# Design review: a minibinder against ribonuclease VapC

The target was ribonuclease VapC from Saprospirales.

Target sequence, possibly one domain of the protein: MKRIVLDTNAYAALTKGEIAIKGVIENADQVILPVFVLAELLFGFKNGSQEQANTVLLDNFIQLPGVSVYHSTNETAQIYADLAFELKQIGKPTPSNDIWIAACAIETGSVIITYDRHFLNIAKARIWQELR

Starting binder sequence: SEDFERLLETFEEVAEEMQEFKKTDATREELEDFVAYLAEKIGENAKTAPYSPELAAAYIKAFFIILDLRSDPDAADEFAAYVERLKQ

Computed backbone of the complex, before any changes:
Amino acid sequence: MKRIVLDTNAYAALTKGEIAIKGVIENADQVILPVFVLAELLFGFKNGSQEQANTVLLDNFIQLPGVSVYHSTNETAQIYADLAFELKQIGKPTPSNDIWIAACAIETGSVIITYDRHFLNIAKARIWQELR
Amino acid sequence: SEDFERLLETFEEVAEEMQEFKKTDATREELEDFVAYLAEKIGENAKTAPYSPELAAAYIKAFFIILDLRSDPDAADEFAAYVERLKQ
Repeated sequence: MKRIVLDTNAYAALTKGEIAIKGVIENADQVILPVFVLAELLFGFKNGSQEQANTVLLDNFIQLPGVSVYHSTNETAQIYADLAFELKQIGKPTPSNDIWIAACAIETGSVIITYDRHFLNIAKARIWQELR
Repeated sequence: SEDFERLLETFEEVAEEMQEFKKTDATREELEDFVAYLAEKIGENAKTAPYSPELAAAYIKAFFIILDLRSDPDAADEFAAYVERLKQ
């Protein structure tokens, strides 16, 4: 069973019609949007000219069967702390939201769908093959 | 099934609305609002549907074609063709 976690830039690519993103979503059994990605998207919509339309689109994407928001748990926080410590130990500063997204993906056993190469520094994370 | 028939009814309505919209000289704002409206229409139907792989795939595909309307007016024809394929 394939579970995927969408990063913010993966959702953005979907809304631009990128075929690779459509394909990975269509082939997944579960598509997970971490709440941290939702926050980044909503903030980005406030900075743009089409906030209401983009919010409706995201809302209805989340409501599709097999798509959900992952709100995180105490276990997510434990995984975050381990990842943040490991990244600090190897001298690879990583934005905190990327660490949260990776923690959600590890907790849910999901592949991270992203264009952000920061995720390649996280040895425990499974990353979309197209990024490599 | 009854859920699949409900899906087809909604998708046929969407296909008709997309064809009528195609005939208009819509502004960018009107197009974005129309796309959001269509997404909401299928989302309301999808929300009450029981999960099945076949229903999920259909709703996801419909959502993608609706998004494509933002950049490709031929998405209206693609949606209509997709609905016809589902009927077989």

All structures and binding effects described here were computed, not measured.

## 1. Tyr51Ser

The Tyr51Ser variant's predicted affinity stayed about level with that of the starting design. Tyr51, in a binder loop, had rested against target Pro65, whereas the short serine made no lasting contact. Elsewhere, binder Lys47 settled against target Gln63, and binder Phe63 reached target Leu57. Either the tyrosine contributed little or these gains offset its loss. The starting design remained the current lead.

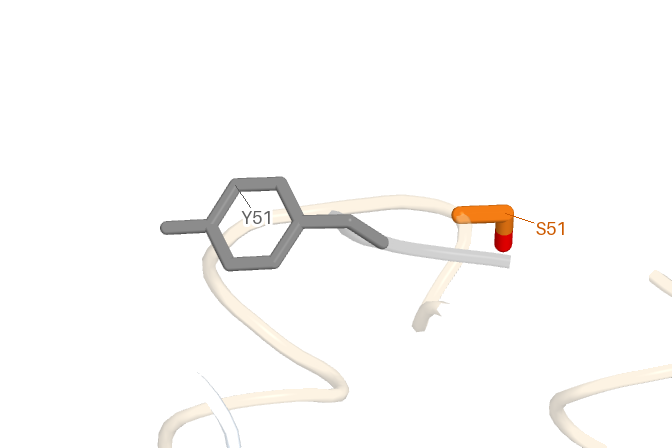
Tyr51Ser, with the old binder overlaid on the new pose, the old side chain in gray and the new in orange; target residues, blue in the close-ups, are too distant to appear here. Dashes in these pictures mark polar contacts in a single prediction; some don't hold up in repeat predictions, and the text doesn't count them.

## 2. Lys47Leu

Lys47Leu appeared to impair predicted binding to the target. Lys47, on the binder's second helix, had only grazed target Gln63, and leucine did no more. Binder Ile60 also lost its contact with target Leu64. A hydrophobic side chain may have been poorly suited to a position beside a polar glutamine. The mutation was dropped.

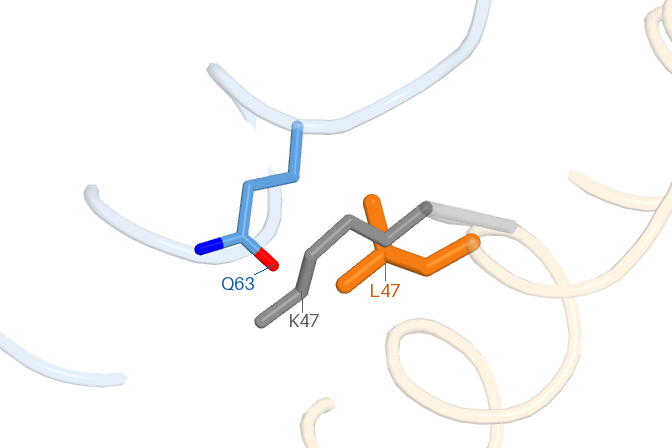
Binder mutation Lys47Leu beside target Gln63.

## 3. Tyr51Phe

Tyr51Phe weakened the modelled interaction. Phenylalanine lay against target Pro65 just as tyrosine had, so the contacts did not explain the decline. Since serine had been tolerated, one possibility was that this loop position favored a polar group, such as the hydroxyl that serine and tyrosine share. Tyr51 was retained.

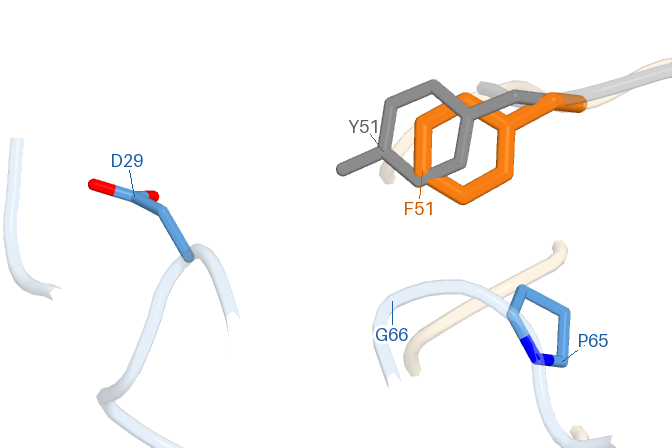
Binder mutation Tyr51Phe, with target Asp29, Pro65 and Gly66.

## 4. Glu40Lys

For Glu40Lys, the prediction was a probable wash. The glutamate, on the binder's second helix, had brushed target Val56 and Asn60, and the lysine lay more firmly against that asparagine. Binder Phe63 gained target Leu57, while binder Ile60 lost target Leu64. Charge seemed to matter little beside these uncharged target residues, and the current lead was unchanged.

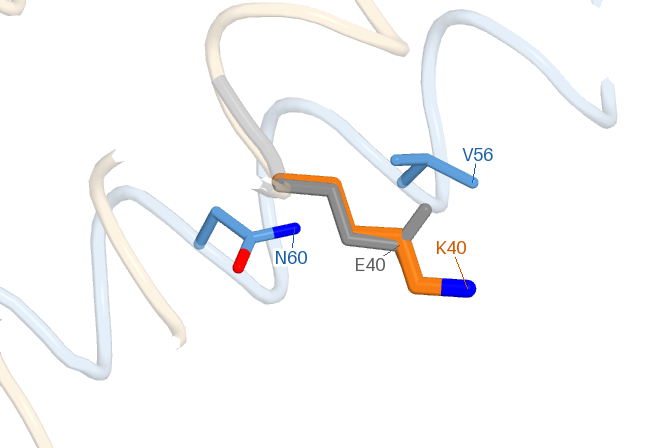
Binder mutation Glu40Lys, with target Val56 and Asn60.

## 5. Phe63Gln

The Phe63Gln variant's predicted affinity sank far below that of the current lead. Phe63, on the binder's third helix, had nestled against target Asn60, Phe61 and Leu64. With glutamine in its place, the complex could not be modelled reliably, so no new contacts could be assigned. Replacing an aromatic ring with a polar amide on this largely hydrophobic patch probably removed an anchor. The variant was discarded.

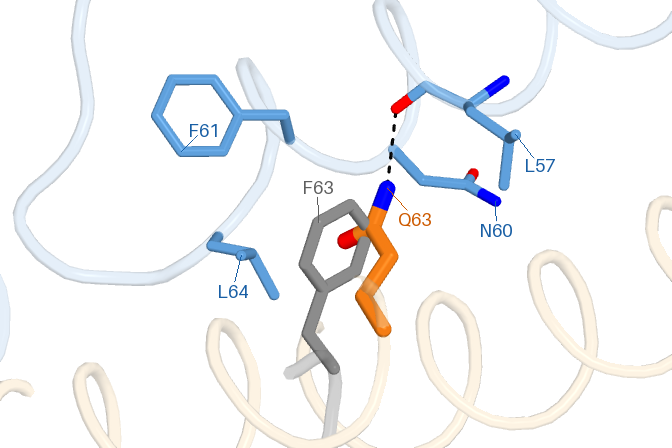
Binder mutation Phe63Gln, with target Leu57, Asn60, Phe61 and Leu64.

## 6. Ala56Gly

Ala56Gly appeared to impair computed binding severely. The alanine, on the binder's third helix, had sat against target Pro65, which glycine scarcely reached. Binder Ala36 lost target Ala53 and Val56, and binder Ile60 lost target Leu64. In exchange, binder Glu40 met target Val56, while binder Tyr51 touched target Gly66 and hydrogen-bonded to the backbone of target Asp29.

This rearrangement suggested that a side chain at binder position 56 helped seat the binder. Glycine may also have loosened the helix. The mutation was not kept.

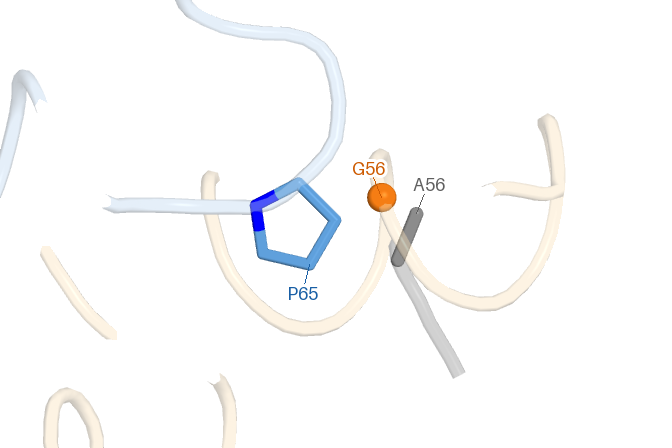
Binder mutation Ala56Gly beside target Pro65.

## 7. Lys47Arg

With Lys47Arg, the predicted interaction was essentially undisturbed. Where lysine had only skimmed target Gln63, arginine lay against it and hydrogen-bonded to both it and target Asn60. Binder Ile60 again lost target Leu64. A long, charged side chain seemed to suit these amides better than leucine had, but the added hydrogen bonds brought no net gain, perhaps because they merely replaced bonds to water. The current lead kept its lysine.

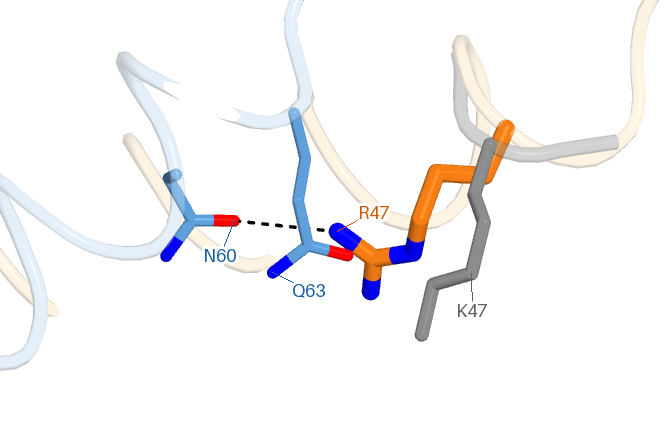
Binder mutation Lys47Arg, with target Asn60 and Gln63.

## 8. Phe64Leu

The computed verdict on Phe64Leu was little or no change. Phe64, on the binder's third helix, had covered target Leu14, Lys22, Ile25 and Glu26. Leucine kept all but Ile25, and binder Ile60 slipped off target Leu64. A smaller hydrophobic group was apparently enough for this patch, so the aromatic ring did not seem essential. With no advantage shown, the mutation was not carried forward.

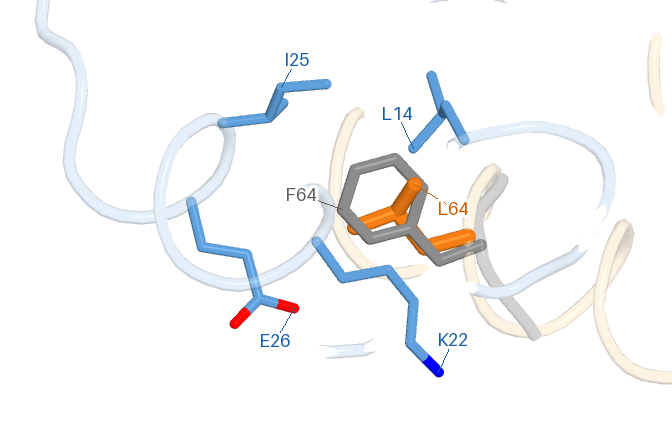
Binder mutation Phe64Leu, with target Leu14, Lys22, Ile25 and Glu26.

## 9. Lys47Tyr

The Lys47Tyr variant's expected affinity fell below that of the current lead. Tyrosine made the same glancing contact with target Gln63 as lysine, so the contacts offered no explanation. Taken with leucine and arginine, the result suggested that this second-helix position preferred a flexible, positively charged side chain to a more hydrophobic one. Lys47 stayed.

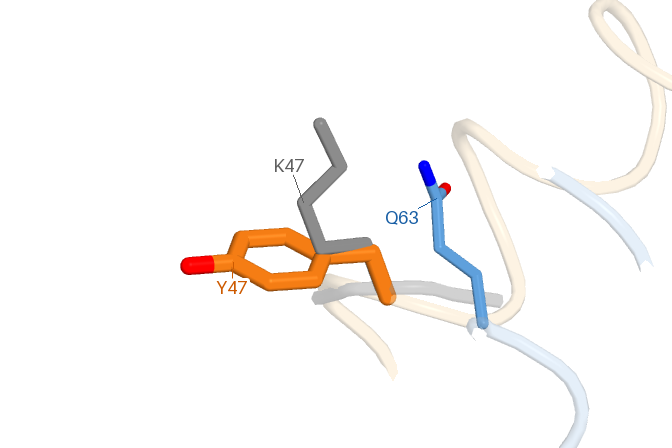
Binder mutation Lys47Tyr beside target Gln63.

## 10. Lys41Ile

Lys41Ile appeared to improve predicted binding to the target. Neither lysine nor isoleucine at this position on the binder's second helix made steady contact with the target. The one contact gained was between binder Phe63 and target Leu57, and it had also appeared in variants that were no better overall. The effect was presumably indirect, perhaps through firmer packing of the binder's own helices. This variant became the current lead, and Ile41 was carried forward.

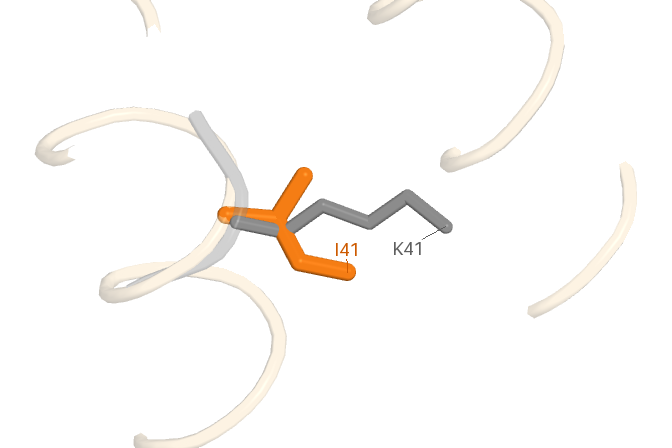
Binder mutation Lys41Ile, with no target residue near enough to be drawn.

## 11. Tyr51Met

Tyr51Met undermined the computed interaction relative to the new lead. Methionine preserved the binder loop's contact with target Pro65, as phenylalanine had. Both of these nonpolar replacements had fared worse, while serine had given up the contact at no evident cost. Polarity therefore seemed more important here than covering the proline, although the contacts did not show why. The mutation was set aside.

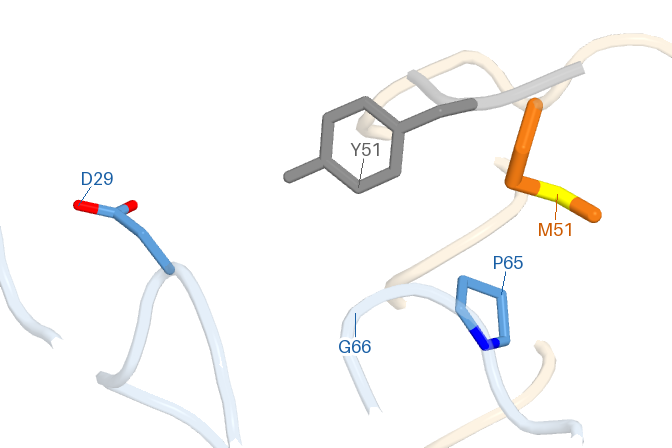
Binder mutation Tyr51Met, with target Asp29, Pro65 and Gly66.

## 12. Glu29His

Glu29His came out as a probable wash in predicted binding. The glutamate, on the binder's second helix, had made only passing contact with Gln50 in a target loop, whereas histidine hydrogen-bonded to it. As with Lys47Arg, a new bond to a target amide did not translate into a gain, possibly because water could satisfy that amide equally well. The current lead stood.

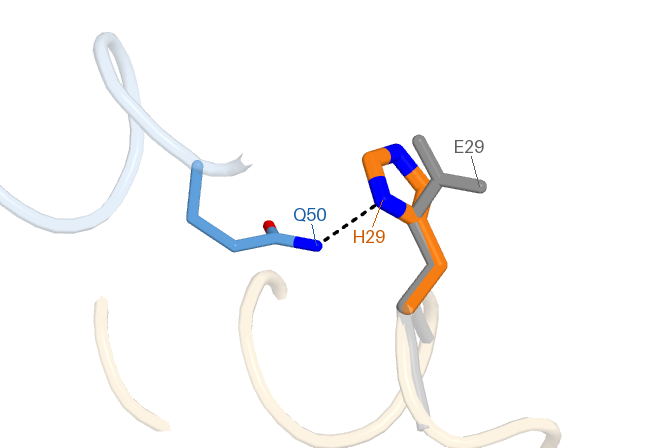
Binder mutation Glu29His beside target Gln50.

## 13. Asp68Lys

The Asp68Lys variant's modelled affinity dropped far below that of the current lead. Asp68, on the binder's third helix, had formed a salt bridge with target Lys22. The new lysine lay against target Gly17 and brought its own positive charge close to Lys22.

The wider interface changed too. Binder Glu32 lost target Gln50, and binder Ala36 lost target Ala53 and Val56. Meanwhile, binder Tyr51 reached target Gly66, and binder Pro53 and Ala56 reached target Asp29. Turning an attraction into a repulsion probably pushed the binder out of position. Asp68 was retained.

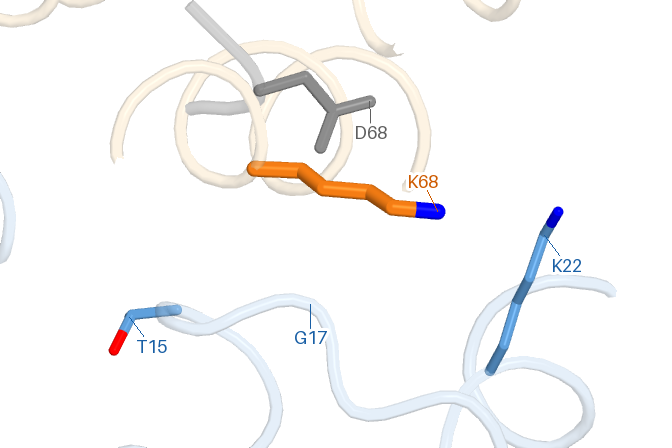
Binder mutation Asp68Lys, with target Thr15, Gly17 and Lys22.

## 14. Ala46Gly

Ala46Gly appeared to have no appreciable effect on predicted binding. The alanine, on the binder's second helix, had pressed against target Pro65, while glycine only brushed that proline and target Gln63. Binder Glu32 lost target Gln50, and binder Ala36 lost target Ala53 and Val56. Binder Tyr51, however, gained contact with target Gly66 and hydrogen bonds to target Asp29, including its backbone.

These gains may have balanced the losses. The result also suggested that losing the same second-helix contacts was not enough to explain the Asp68Lys decline. The mutation was not adopted.

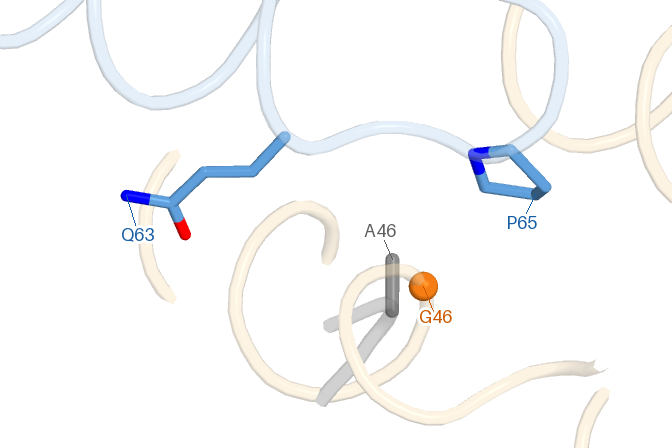
Binder mutation Ala46Gly, with target Gln63 and Pro65.

## 15. Phe63Leu

Phe63Leu badly undermined the predicted interaction. In the current lead, this third-helix phenylalanine spanned target Leu57, Asn60, Phe61 and Leu64. Leucine reached only Phe61 and Leu64, and binder Leu67 lost target Leu14. Although the same substitution had been tolerated at binder position 64, this site seemed to need the reach and flat face of a ring as well as hydrophobicity. The variant was dropped.

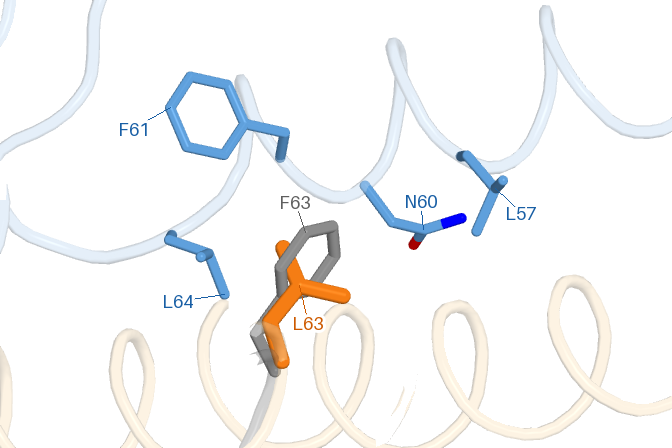
Binder mutation Phe63Leu, with target Leu57, Asn60, Phe61 and Leu64.

## 16. Phe63Met

For Phe63Met, the prediction was a probable impairment. Methionine held on to target Asn60 and Leu64 but gave up target Leu57 and Phe61. Binder Lys61 regained a salt bridge with target Glu26 that had been present in the starting design. The decline was milder than with glutamine or leucine, perhaps because a long, flexible, nonpolar chain filled the ring's space somewhat better. The current lead kept Phe63.

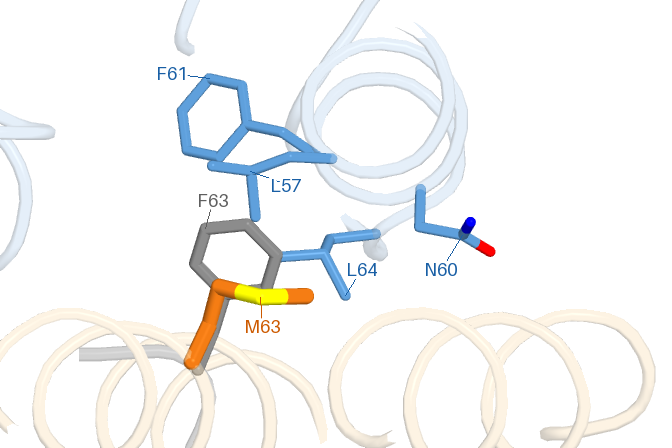
Binder mutation Phe63Met, with target Leu57, Asn60, Phe61 and Leu64.

## 17. Arg70Ser

The Arg70Ser variant's computed affinity fell below that of the current lead. Arg70, on the binder's third helix, had hydrogen-bonded to the backbone of target Thr15, and serine made no stable contact. The shorter side chain probably could not span the gap, leaving this end of the helix less securely tethered. The mutation was not kept.

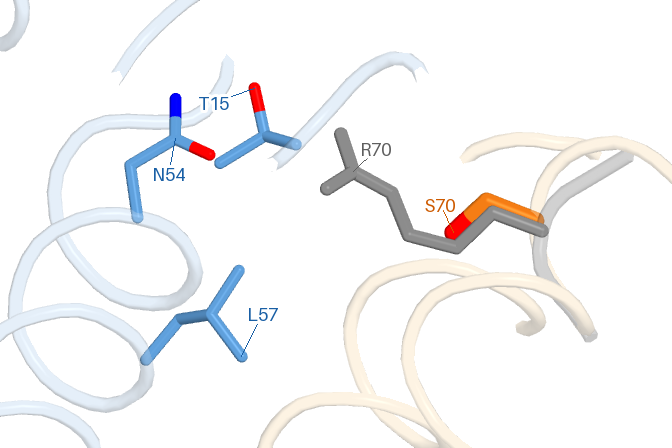
Binder mutation Arg70Ser, with target Thr15, Asn54 and Leu57.

## 18. Ala56Arg

Ala56Arg appeared to improve modelled binding to the target. Arginine preserved the alanine's contact with target Pro65 and added hydrogen bonds to the backbone of target Ile25, Ala28 and Pro65. Its aliphatic stem could lie along the proline while its guanidinium group donated to backbone carbonyls, probably tying the binder's third helix to separate stretches of the target. This fitted the glycine result, in which removing the side chain had been costly. The variant became the current lead.

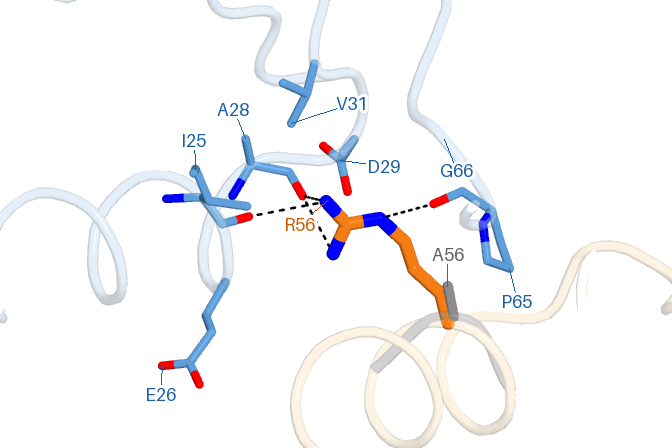
Binder mutation Ala56Arg, with target Ile25, Glu26, Ala28, Asp29, Val31, Pro65 and Gly66.

## The best design

The best design overall was Lys41Ile+Ala56Arg. Its predicted binding was far better than that of the starting design, and its interface was modelled with confidence.

Final binder sequence: SEDFERLLETFEEVAEEMQEFKKTDATREELEDFVAYLAEIIGENAKTAPYSPELRAAYIKAFFIILDLRSDPDAADEFAAYVERLKQ

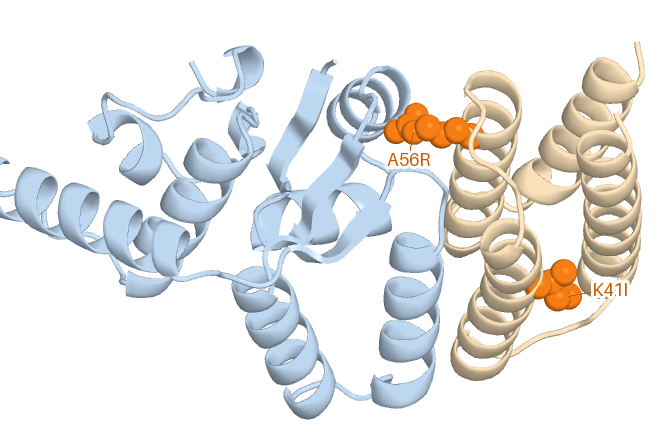
The final complex, with the target in pale blue, the binder in pale orange and the mutated side chains, Ile41 and Arg56, as orange spheres.

## What the predictions favored for this target

The binder's third helix carried most of the interface. The predictions favored phenylalanine at binder position 63, against target Leu57, Asn60, Phe61 and Leu64. Binder position 64 accepted phenylalanine or leucine over target Leu14 and its neighbors. Binder Tyr59, Ile60 and Leu67 added packing but were never mutated.

Around this hydrophobic center, the predictions favored arginine at binder positions 56 and 70, both reaching target backbone, and aspartate at position 68, opposite target Lys22. New hydrogen bonds to target Gln50, Asn60 or Gln63 brought no net benefit. On the binder itself, lysine or arginine suited position 47, tyrosine or serine suited position 51, and isoleucine was preferred to lysine at position 41 despite making no steady target contact.

The largest predicted penalties came from glutamine or leucine at binder position 63, glycine at 56 and lysine at 68. The predictions also argued against methionine at 63, serine at 70, leucine or tyrosine at 47, and phenylalanine or methionine at 51.